Editing a minibinder against allophycocyanin

The binder covers a long, mostly helical surface of allophycocyanin, a light-harvesting protein of cyanobacteria. Aromatic and aliphatic side chains fill the middle of this surface, with charged and polar groups toward either end. The binder has 69 residues and lays one long helix across the site, with a shorter second helix alongside. All structures and binding outcomes described here are computed rather than measured.

Target sequence: MQDTITAVIQASDERGQYLDDAAISQLQCYFASGQRRMDAAATLCTHAATIVQDAVSQSMPASEMLQAGGKGSRRYAACIRDLDYFLRYATYAMVAGSPSILDERVLDGLKETYLALGVKIEATIEAIQAMKQVTFRVLGDDIGQEMAQYFDYICDGLA

Starting binder sequence: SANHDYSGLTPDERAYEEHFERSEDEGPEVFRRLVQDFVRLLEQVIRLARRQGEDAVVRELEAILRRYQ

The predicted pose of the binder on its target:
Amino acid sequence: MQDTITAVIQASDERGQYLDDAAISQLQCYFASGQRRMDAAATLCTHAATIVQDAVSQSMPASEMLQAGGKGSRRYAACIRDLDYFLRYATYAMVAGSPSILDERVLDGLKETYLALGVKIEATIEAIQAMKQVTFRVLGDDIGQEMAQYFDYICDGLA
Amino acid sequence: SANHDYSGLTPDERAYEEHFERSEDEGPEVFRRLVQDFVRLLEQVIRLARRQGEDAVVRELEAILRRYQ
């Protein structure tokens, strides 16, 4: 998105071309959308701890929690840390309007590392899917639906 | 990070820790850059729209810009 919009602006500026009505409409939509995305990011940052905790609670039944050593365990803390990381970078992808930061900062090497450490990929995917549902309850609009797409993108990269 | 102790970790454990350590070091900077790029681009478009006499577009975009100033 940013590369395409930058190219439109540069072409108009360098060639002395006027922005036509279609270009103006595209730019107005981009800036209105970008404003809403940044407002949503602030909201998600405010609720991040609750979103992650609710996601773990909804995806990890009490029996599995006890096997992991409860909420004070290293496994619980690692799960919280990993989900916080996924939420943060999904939020950045949403603000950018592109999944490329997920490829570069989240998915590069992650599946291989998880497999080598014996992390259960299916359980991680279930936790991210729970986080998707919790996040949609917080935003609940078209930006919430875009967040869902980025969570699915992370899950697809792990599957 | 210069403050992390990786001694005693297997290569896989180290890769895991380094993977998530980047989030702590880079995350706030990534977000700040995204906001800065948005504002910079918005200011440039306002200048182009003003040059073309698109007064209604300029007013709309300036209203957006004020939220980040």

Each round edits the working design, the best binder so far, and only a predicted improvement is carried forward.

In round 1, Phe20Tyr is predicted to leave affinity unchanged. On the long helix, either ring rests against the target's Asp82 and Tyr85, and tyrosine trades a contact with Leu110 for one with Arg81. The added hydroxyl finds no steady hydrogen bond, which may be why it adds nothing.

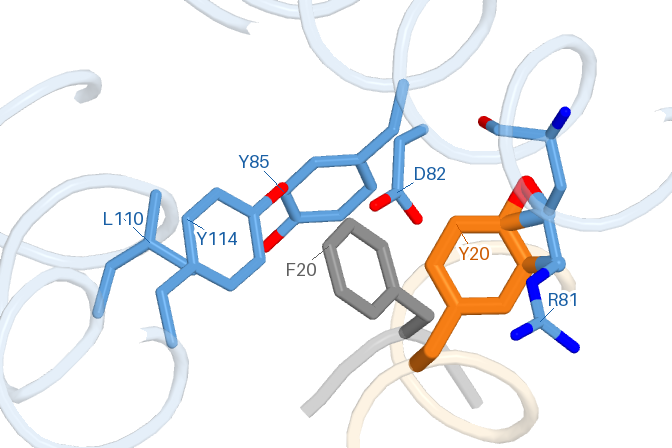
Phe20Tyr, with the old side chain in gray, the new one in orange, and target Arg81, Asp82, Tyr85 and Leu110 in blue. Here and below, any dashes link polar atoms that lie close in one sampled model; a bond that most other predictions lack is treated as absent in the text.

In round 2, Val45Ala confers better predicted binding than the working design. Valine, on the long helix, touches the target's Ile9, Leu27 and Phe31, whereas alanine reaches only Phe31. Elsewhere, binder Phe31, Leu34 and Leu48 gain contacts with target Val95, Ala96 and Ser12, respectively. A smaller side chain may let the whole helix settle more snugly. The edit is kept.

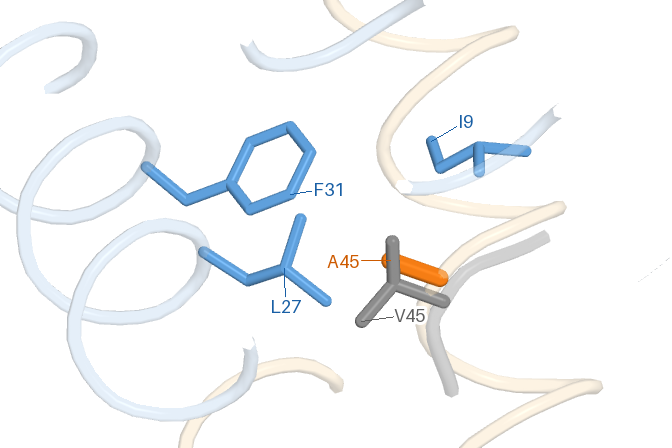
Val45Ala beside target Ile9, Leu27 and Phe31.

In round 3, Glu21Asp + Leu34Ile likely wins on predicted binding. Glutamate has no steady partner, but the shorter aspartate forms a salt bridge with target Arg81. Isoleucine covers the same hydrophobic patch as leucine, the target's Tyr92, Val95 and Ala96, and binder Arg33 gains a salt bridge to target Glu104. Neither edit can be credited alone, and both join the working design.

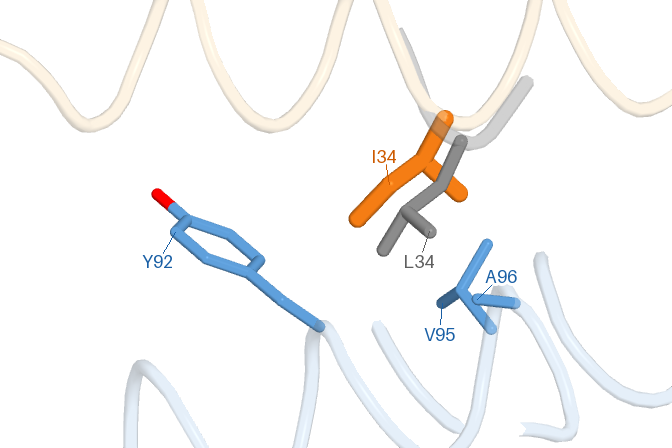
Leu34Ile beside target Tyr92, Val95 and Ala96.

Incorporating Gly27Ala in round 4 is not expected to alter affinity. Glycine only grazes the target's Tyr89 and Tyr92, while alanine sets its methyl group against Tyr92. Alanine generally suits a helix better, but no advantage appears here, so glycine stays.

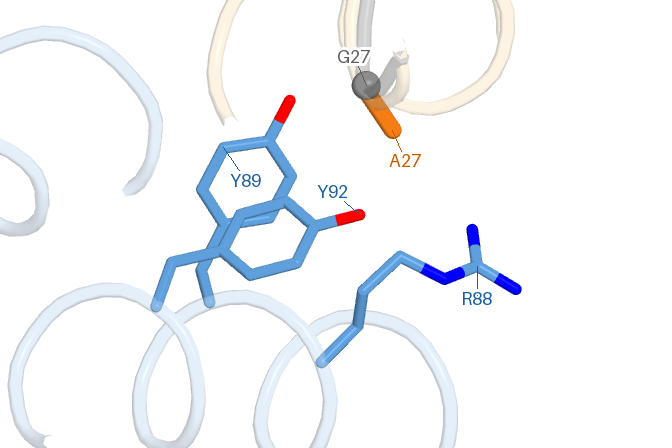
Gly27Ala near target Arg88, Tyr89 and Tyr92.

Judged against the working design, Val57Leu in round 5 confers no change in modelled binding. From the second helix, both side chains lie against the target's Ile24 and Gln28. The extra carbon reaches no new partner, and valine remains.

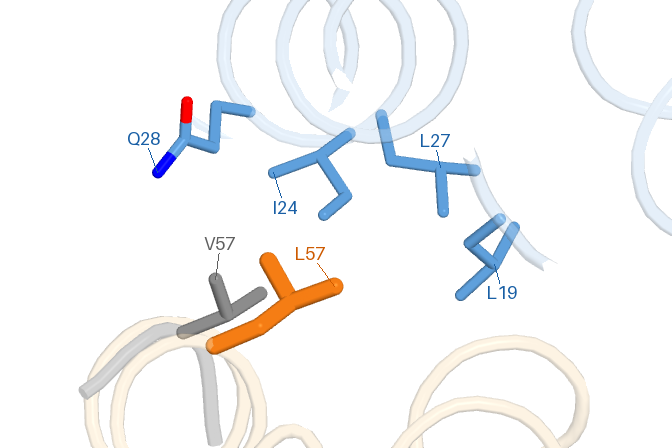
Val57Leu among target Leu19, Ile24, Leu27 and Gln28.

In round 6, Gln52Asp likely ties on predicted binding. At the end of the long helix, aspartate gives up glutamine's packing against target Leu19, but keeps the hydrogen bond to that residue's backbone and the contact with Tyr18. Both side chains offer an oxygen acceptor, which may make them interchangeable. Glutamine stays.

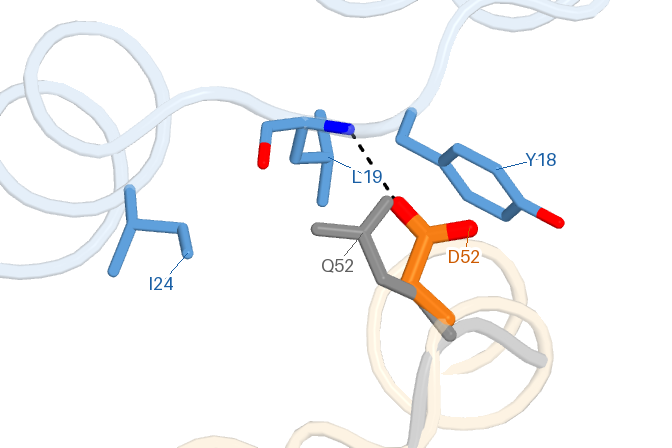
Gln52Asp beside target Tyr18, Leu19 and Ile24.

Incorporating Leu61Ile in round 7 is predicted to reduce affinity. Both isomers touch target Phe31 from the second helix, but binder Val57 loses target Gln28, and binder Arg33 loses its salt bridge. Branching closer to the backbone may shift how the helix sits. Leucine is retained.

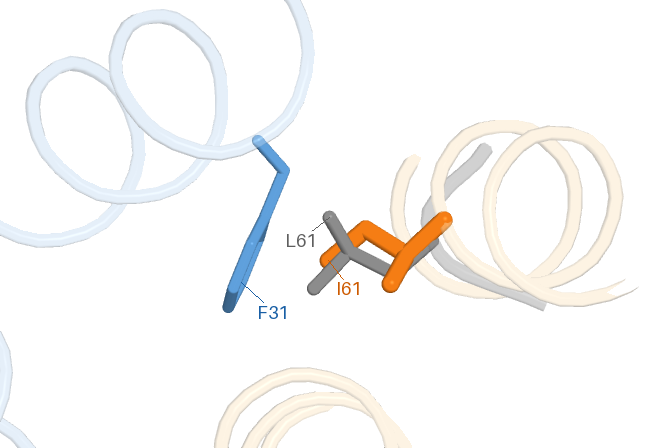
Leu61Ile next to target Phe31.

In round 8, Leu48Asp + Gln52Met confers greatly diminished predicted binding. Leucine lies against the target's Ile9, Ser12 and Asp13, while aspartate keeps only Ile9. Methionine reaches all three but lacks glutamine's hydrogen bond to the backbone of target Leu19. Losing that bond and placing a negative charge near target Asp13 are both plausible costs, though this round cannot separate them. Both edits are dropped.

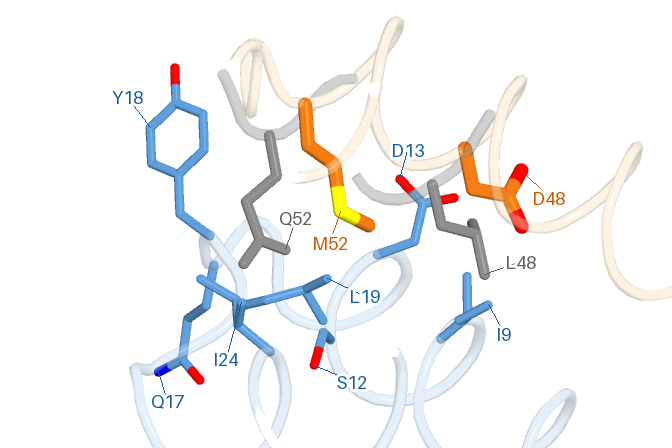
Leu48Asp + Gln52Met with target Ile9, Ser12, Asp13, Tyr18 and Leu19.

Against the working design, Val30Ile + Arg33Met in round 9 likely loses on computed binding. Isoleucine keeps the target's Tyr89 and Ile101 but exchanges Tyr92 for Arg105. Methionine removes a positive charge from beside target Arg105, yet forfeits the salt bridge to Glu104 and finds no lasting partner. Either the lost ring contact or the lost charge pair could be responsible, and neither edit is kept.

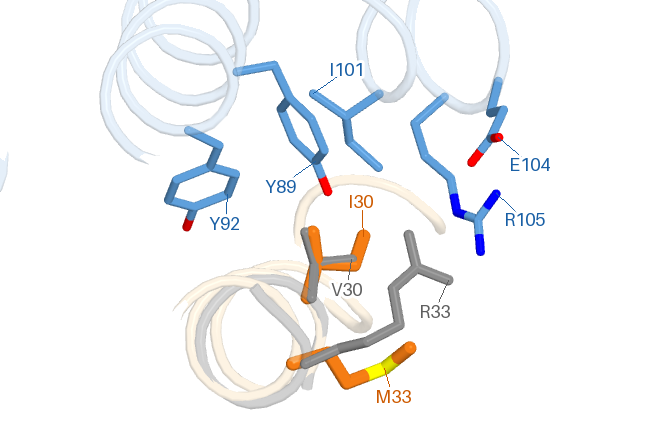
Val30Ile + Arg33Met with target Tyr89, Tyr92, Ile101, Glu104 and Arg105.

In round 10, Phe38Ile + Val57Tyr is expected to leave affinity about the same. Midway along the long helix, isoleucine keeps target Phe31 and trades Tyr30 and Gly34 for Val95. Tyrosine retains valine's contacts, adds target Leu27, and hydrogen bonds to the backbone of Ile24 and Gln28. The edits may offset each other or may both be neutral, and the working design stands.

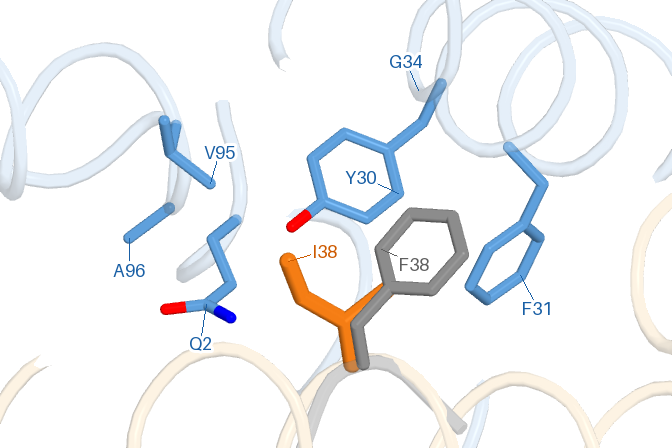
Phe38Ile among target Tyr30, Phe31, Gly34 and Val95.

In round 11, Ser23Lys confers weaker predicted binding. Lysine keeps the hydrogen bond from the binder's backbone to target Tyr89, but loses serine's bond to the backbone of target Arg105 and brings a positive charge close to that arginine. Repulsion or bulk may outweigh its added packing against target Tyr85 and Arg105. The edit is set aside.

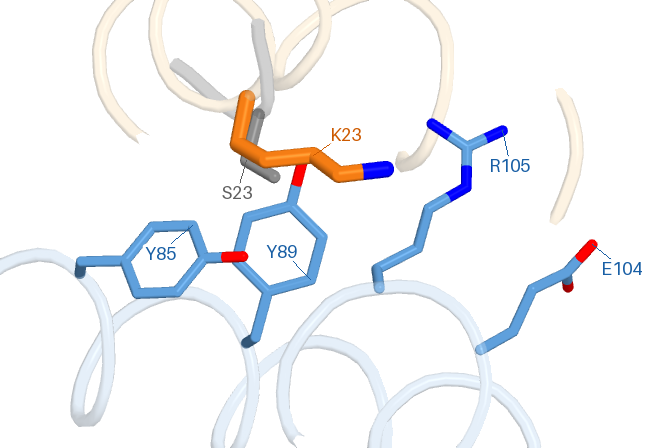
Ser23Lys near target Tyr85, Tyr89, Glu104 and Arg105.

In round 12, Gln52Arg likely loses on predicted binding, and by a wide margin. Arginine hardly reaches the target's Tyr18 and Leu19, and the hydrogen bond to that loop's backbone disappears, as do the salt bridges of binder Asp21 and Arg33. Aspartate keeps this bond, while methionine and arginine do not, which suggests that the position needs a good acceptor. Glutamine again stays.

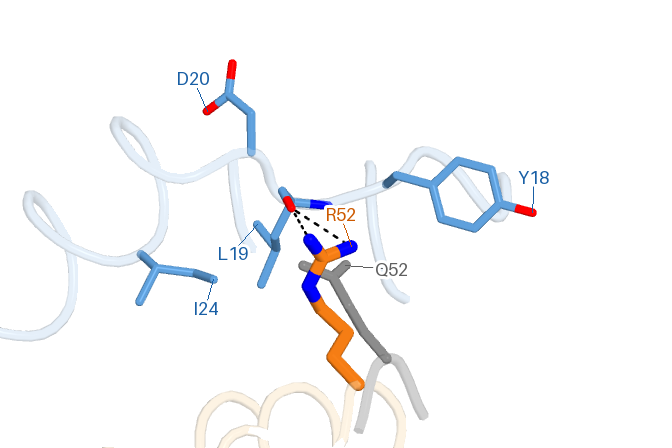
Gln52Arg beside target Tyr18, Leu19, Asp20 and Ile24.

Incorporating Glu54Arg in round 13 is not predicted to change affinity. In the loop between the binder's helices, a contact with target Ile24 gives way to a salt bridge with target Asp21. Water competes for exposed charges, so the new pair may be worth little. The edit is not kept.

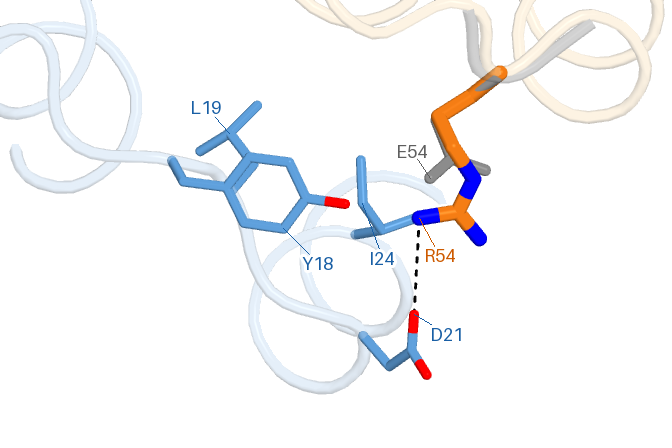
Glu54Arg near target Tyr18, Leu19, Asp21 and Ile24.

Judged against the working design, Phe31Gln in round 14 makes no difference to modelled binding. The binder's phenylalanine touches the target's Met38, Tyr92 and Val95. Glutamine touches only Tyr92 but also hydrogen bonds to it, perhaps making up for the lost packing. Phenylalanine remains.

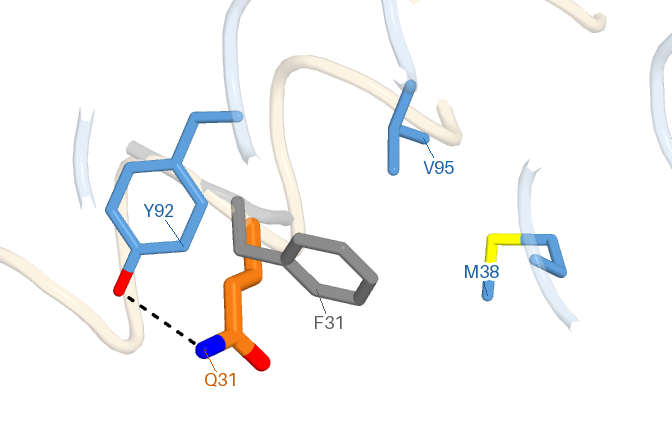
Phe31Gln beside target Met38, Tyr92 and Val95.

In round 15, Glu13Phe likely ties on predicted binding. Near the start of the long helix, glutamate just brushes target Leu117, whereas phenylalanine rests against it. One hydrophobic contact at the rim appears too little to matter, and the edit is left out.

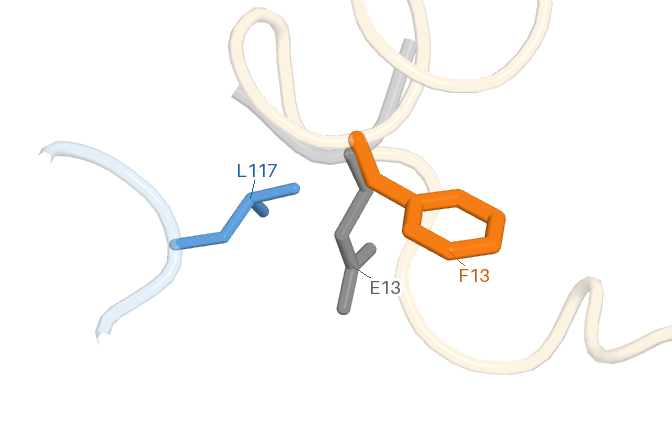
Glu13Phe next to target Leu117.

In round 16, Ile64Val is expected to leave affinity where it is. On the second helix, the smaller valine lets go of target Ala32 but still meets Phe31, suggesting that the Ala32 contact is dispensable. Isoleucine stays.

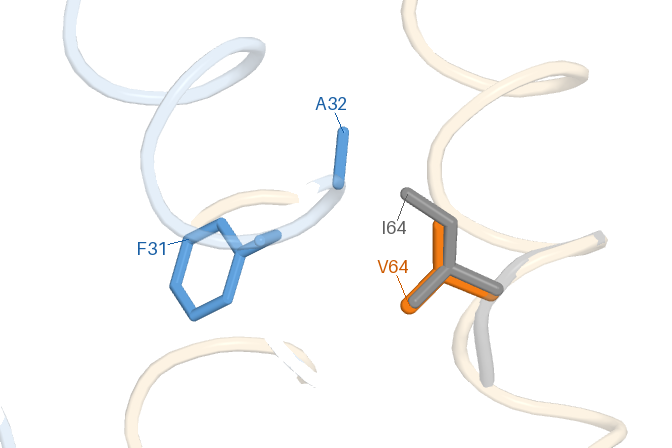
Ile64Val beside target Phe31 and Ala32.

In round 17, Gln44Ile confers diminished predicted binding. Isoleucine keeps glutamine's contact with target Ile9 and adds Asp13, while binder Arg51 loses a hydrogen bond to the backbone of target Ser12. A nonpolar group is a poor neighbor for a carboxylate, but contacts elsewhere shift both ways and give no clear explanation. The edit is dropped.

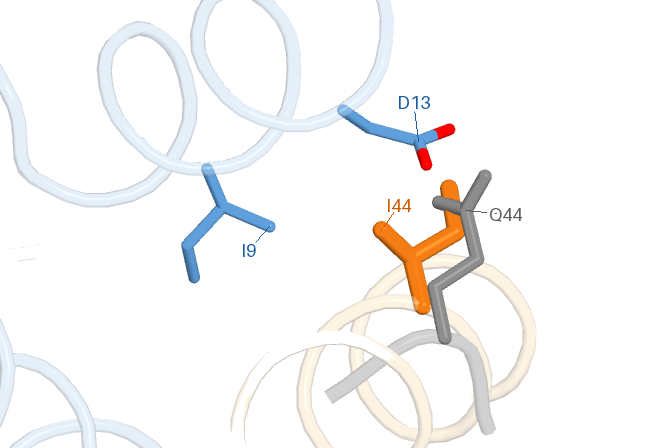
Gln44Ile beside target Ile9 and Asp13.

Against the working design, Ser23Gly in round 18 likely wins on predicted binding. Glycine gives up serine's packing against target Tyr89 and its bond to the Arg105 backbone, but its own backbone still hydrogen bonds to Tyr89. Binder Glu24 and Arg51 gain salt bridges to target Arg81 and Asp13, respectively. Taken with the lysine result, this suggests that less bulk here lets the helix seat better. The edit is kept.

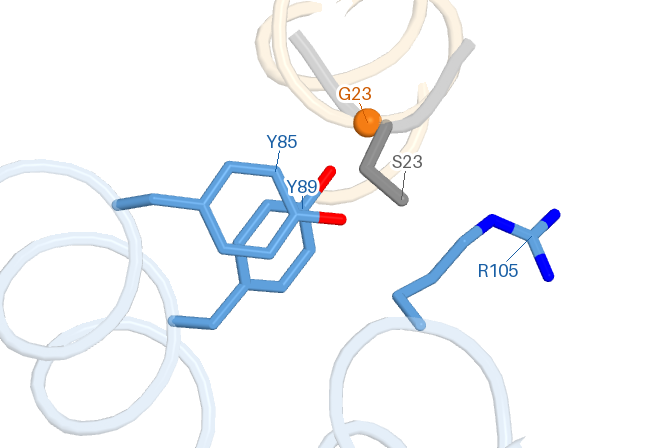
Ser23Gly near target Tyr85, Tyr89 and Arg105.

The best design overall carries Glu21Asp + Ser23Gly + Leu34Ile + Val45Ala. It is predicted to bind far better than the start, and its interface is modelled with confidence.

Final binder sequence: SANHDYSGLTPDERAYEEHFDRGEDEGPEVFRRIVQDFVRLLEQAIRLARRQGEDAVVRELEAILRRYQ

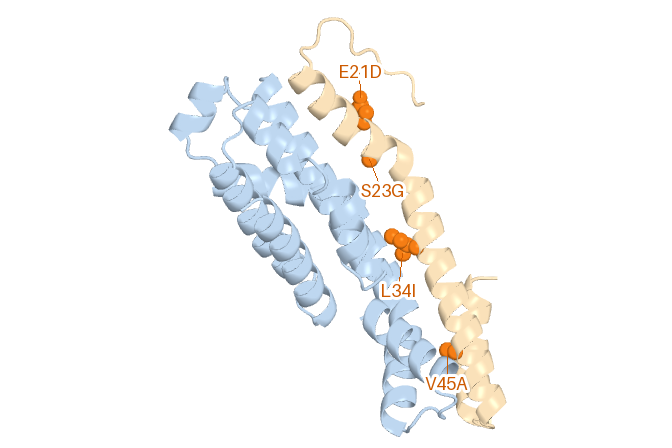
The whole final complex, with the target in pale blue, the binder in pale orange, and the side chains that differ from the start as orange spheres.

The predictions favor a binder with a hydrophobic middle and polar anchors on either side. Binder Phe38, Leu41, Leu42, Ala45, Leu61 and Ile64 surround target Phe31, while binder Val30, Phe31 and Ile34 cover target Tyr92. Toward one end, the rings of binder Tyr16 and Phe20 lie against target Asp82, and acidic side chains at binder positions 17, 21, 24 and 26 meet target Arg81 and Arg105. Toward the other, binder Arg51 pairs with target Asp13, and an acceptor at position 52, glutamine or aspartate, holds the backbone of target Leu19.

The predictions also favor small residues at two places on the long helix, glycine at 23 and alanine at 45, even though each makes fewer contacts of its own. Binder positions 13, 20, 27, 31, 54, 57 and 64 tolerate the alternatives tried. The choices to avoid, as computed, are lysine at 23, isoleucine at 44 or 61, the pair Val30Ile + Arg33Met and, above all, arginine at 52 and the pair Leu48Asp + Gln52Met.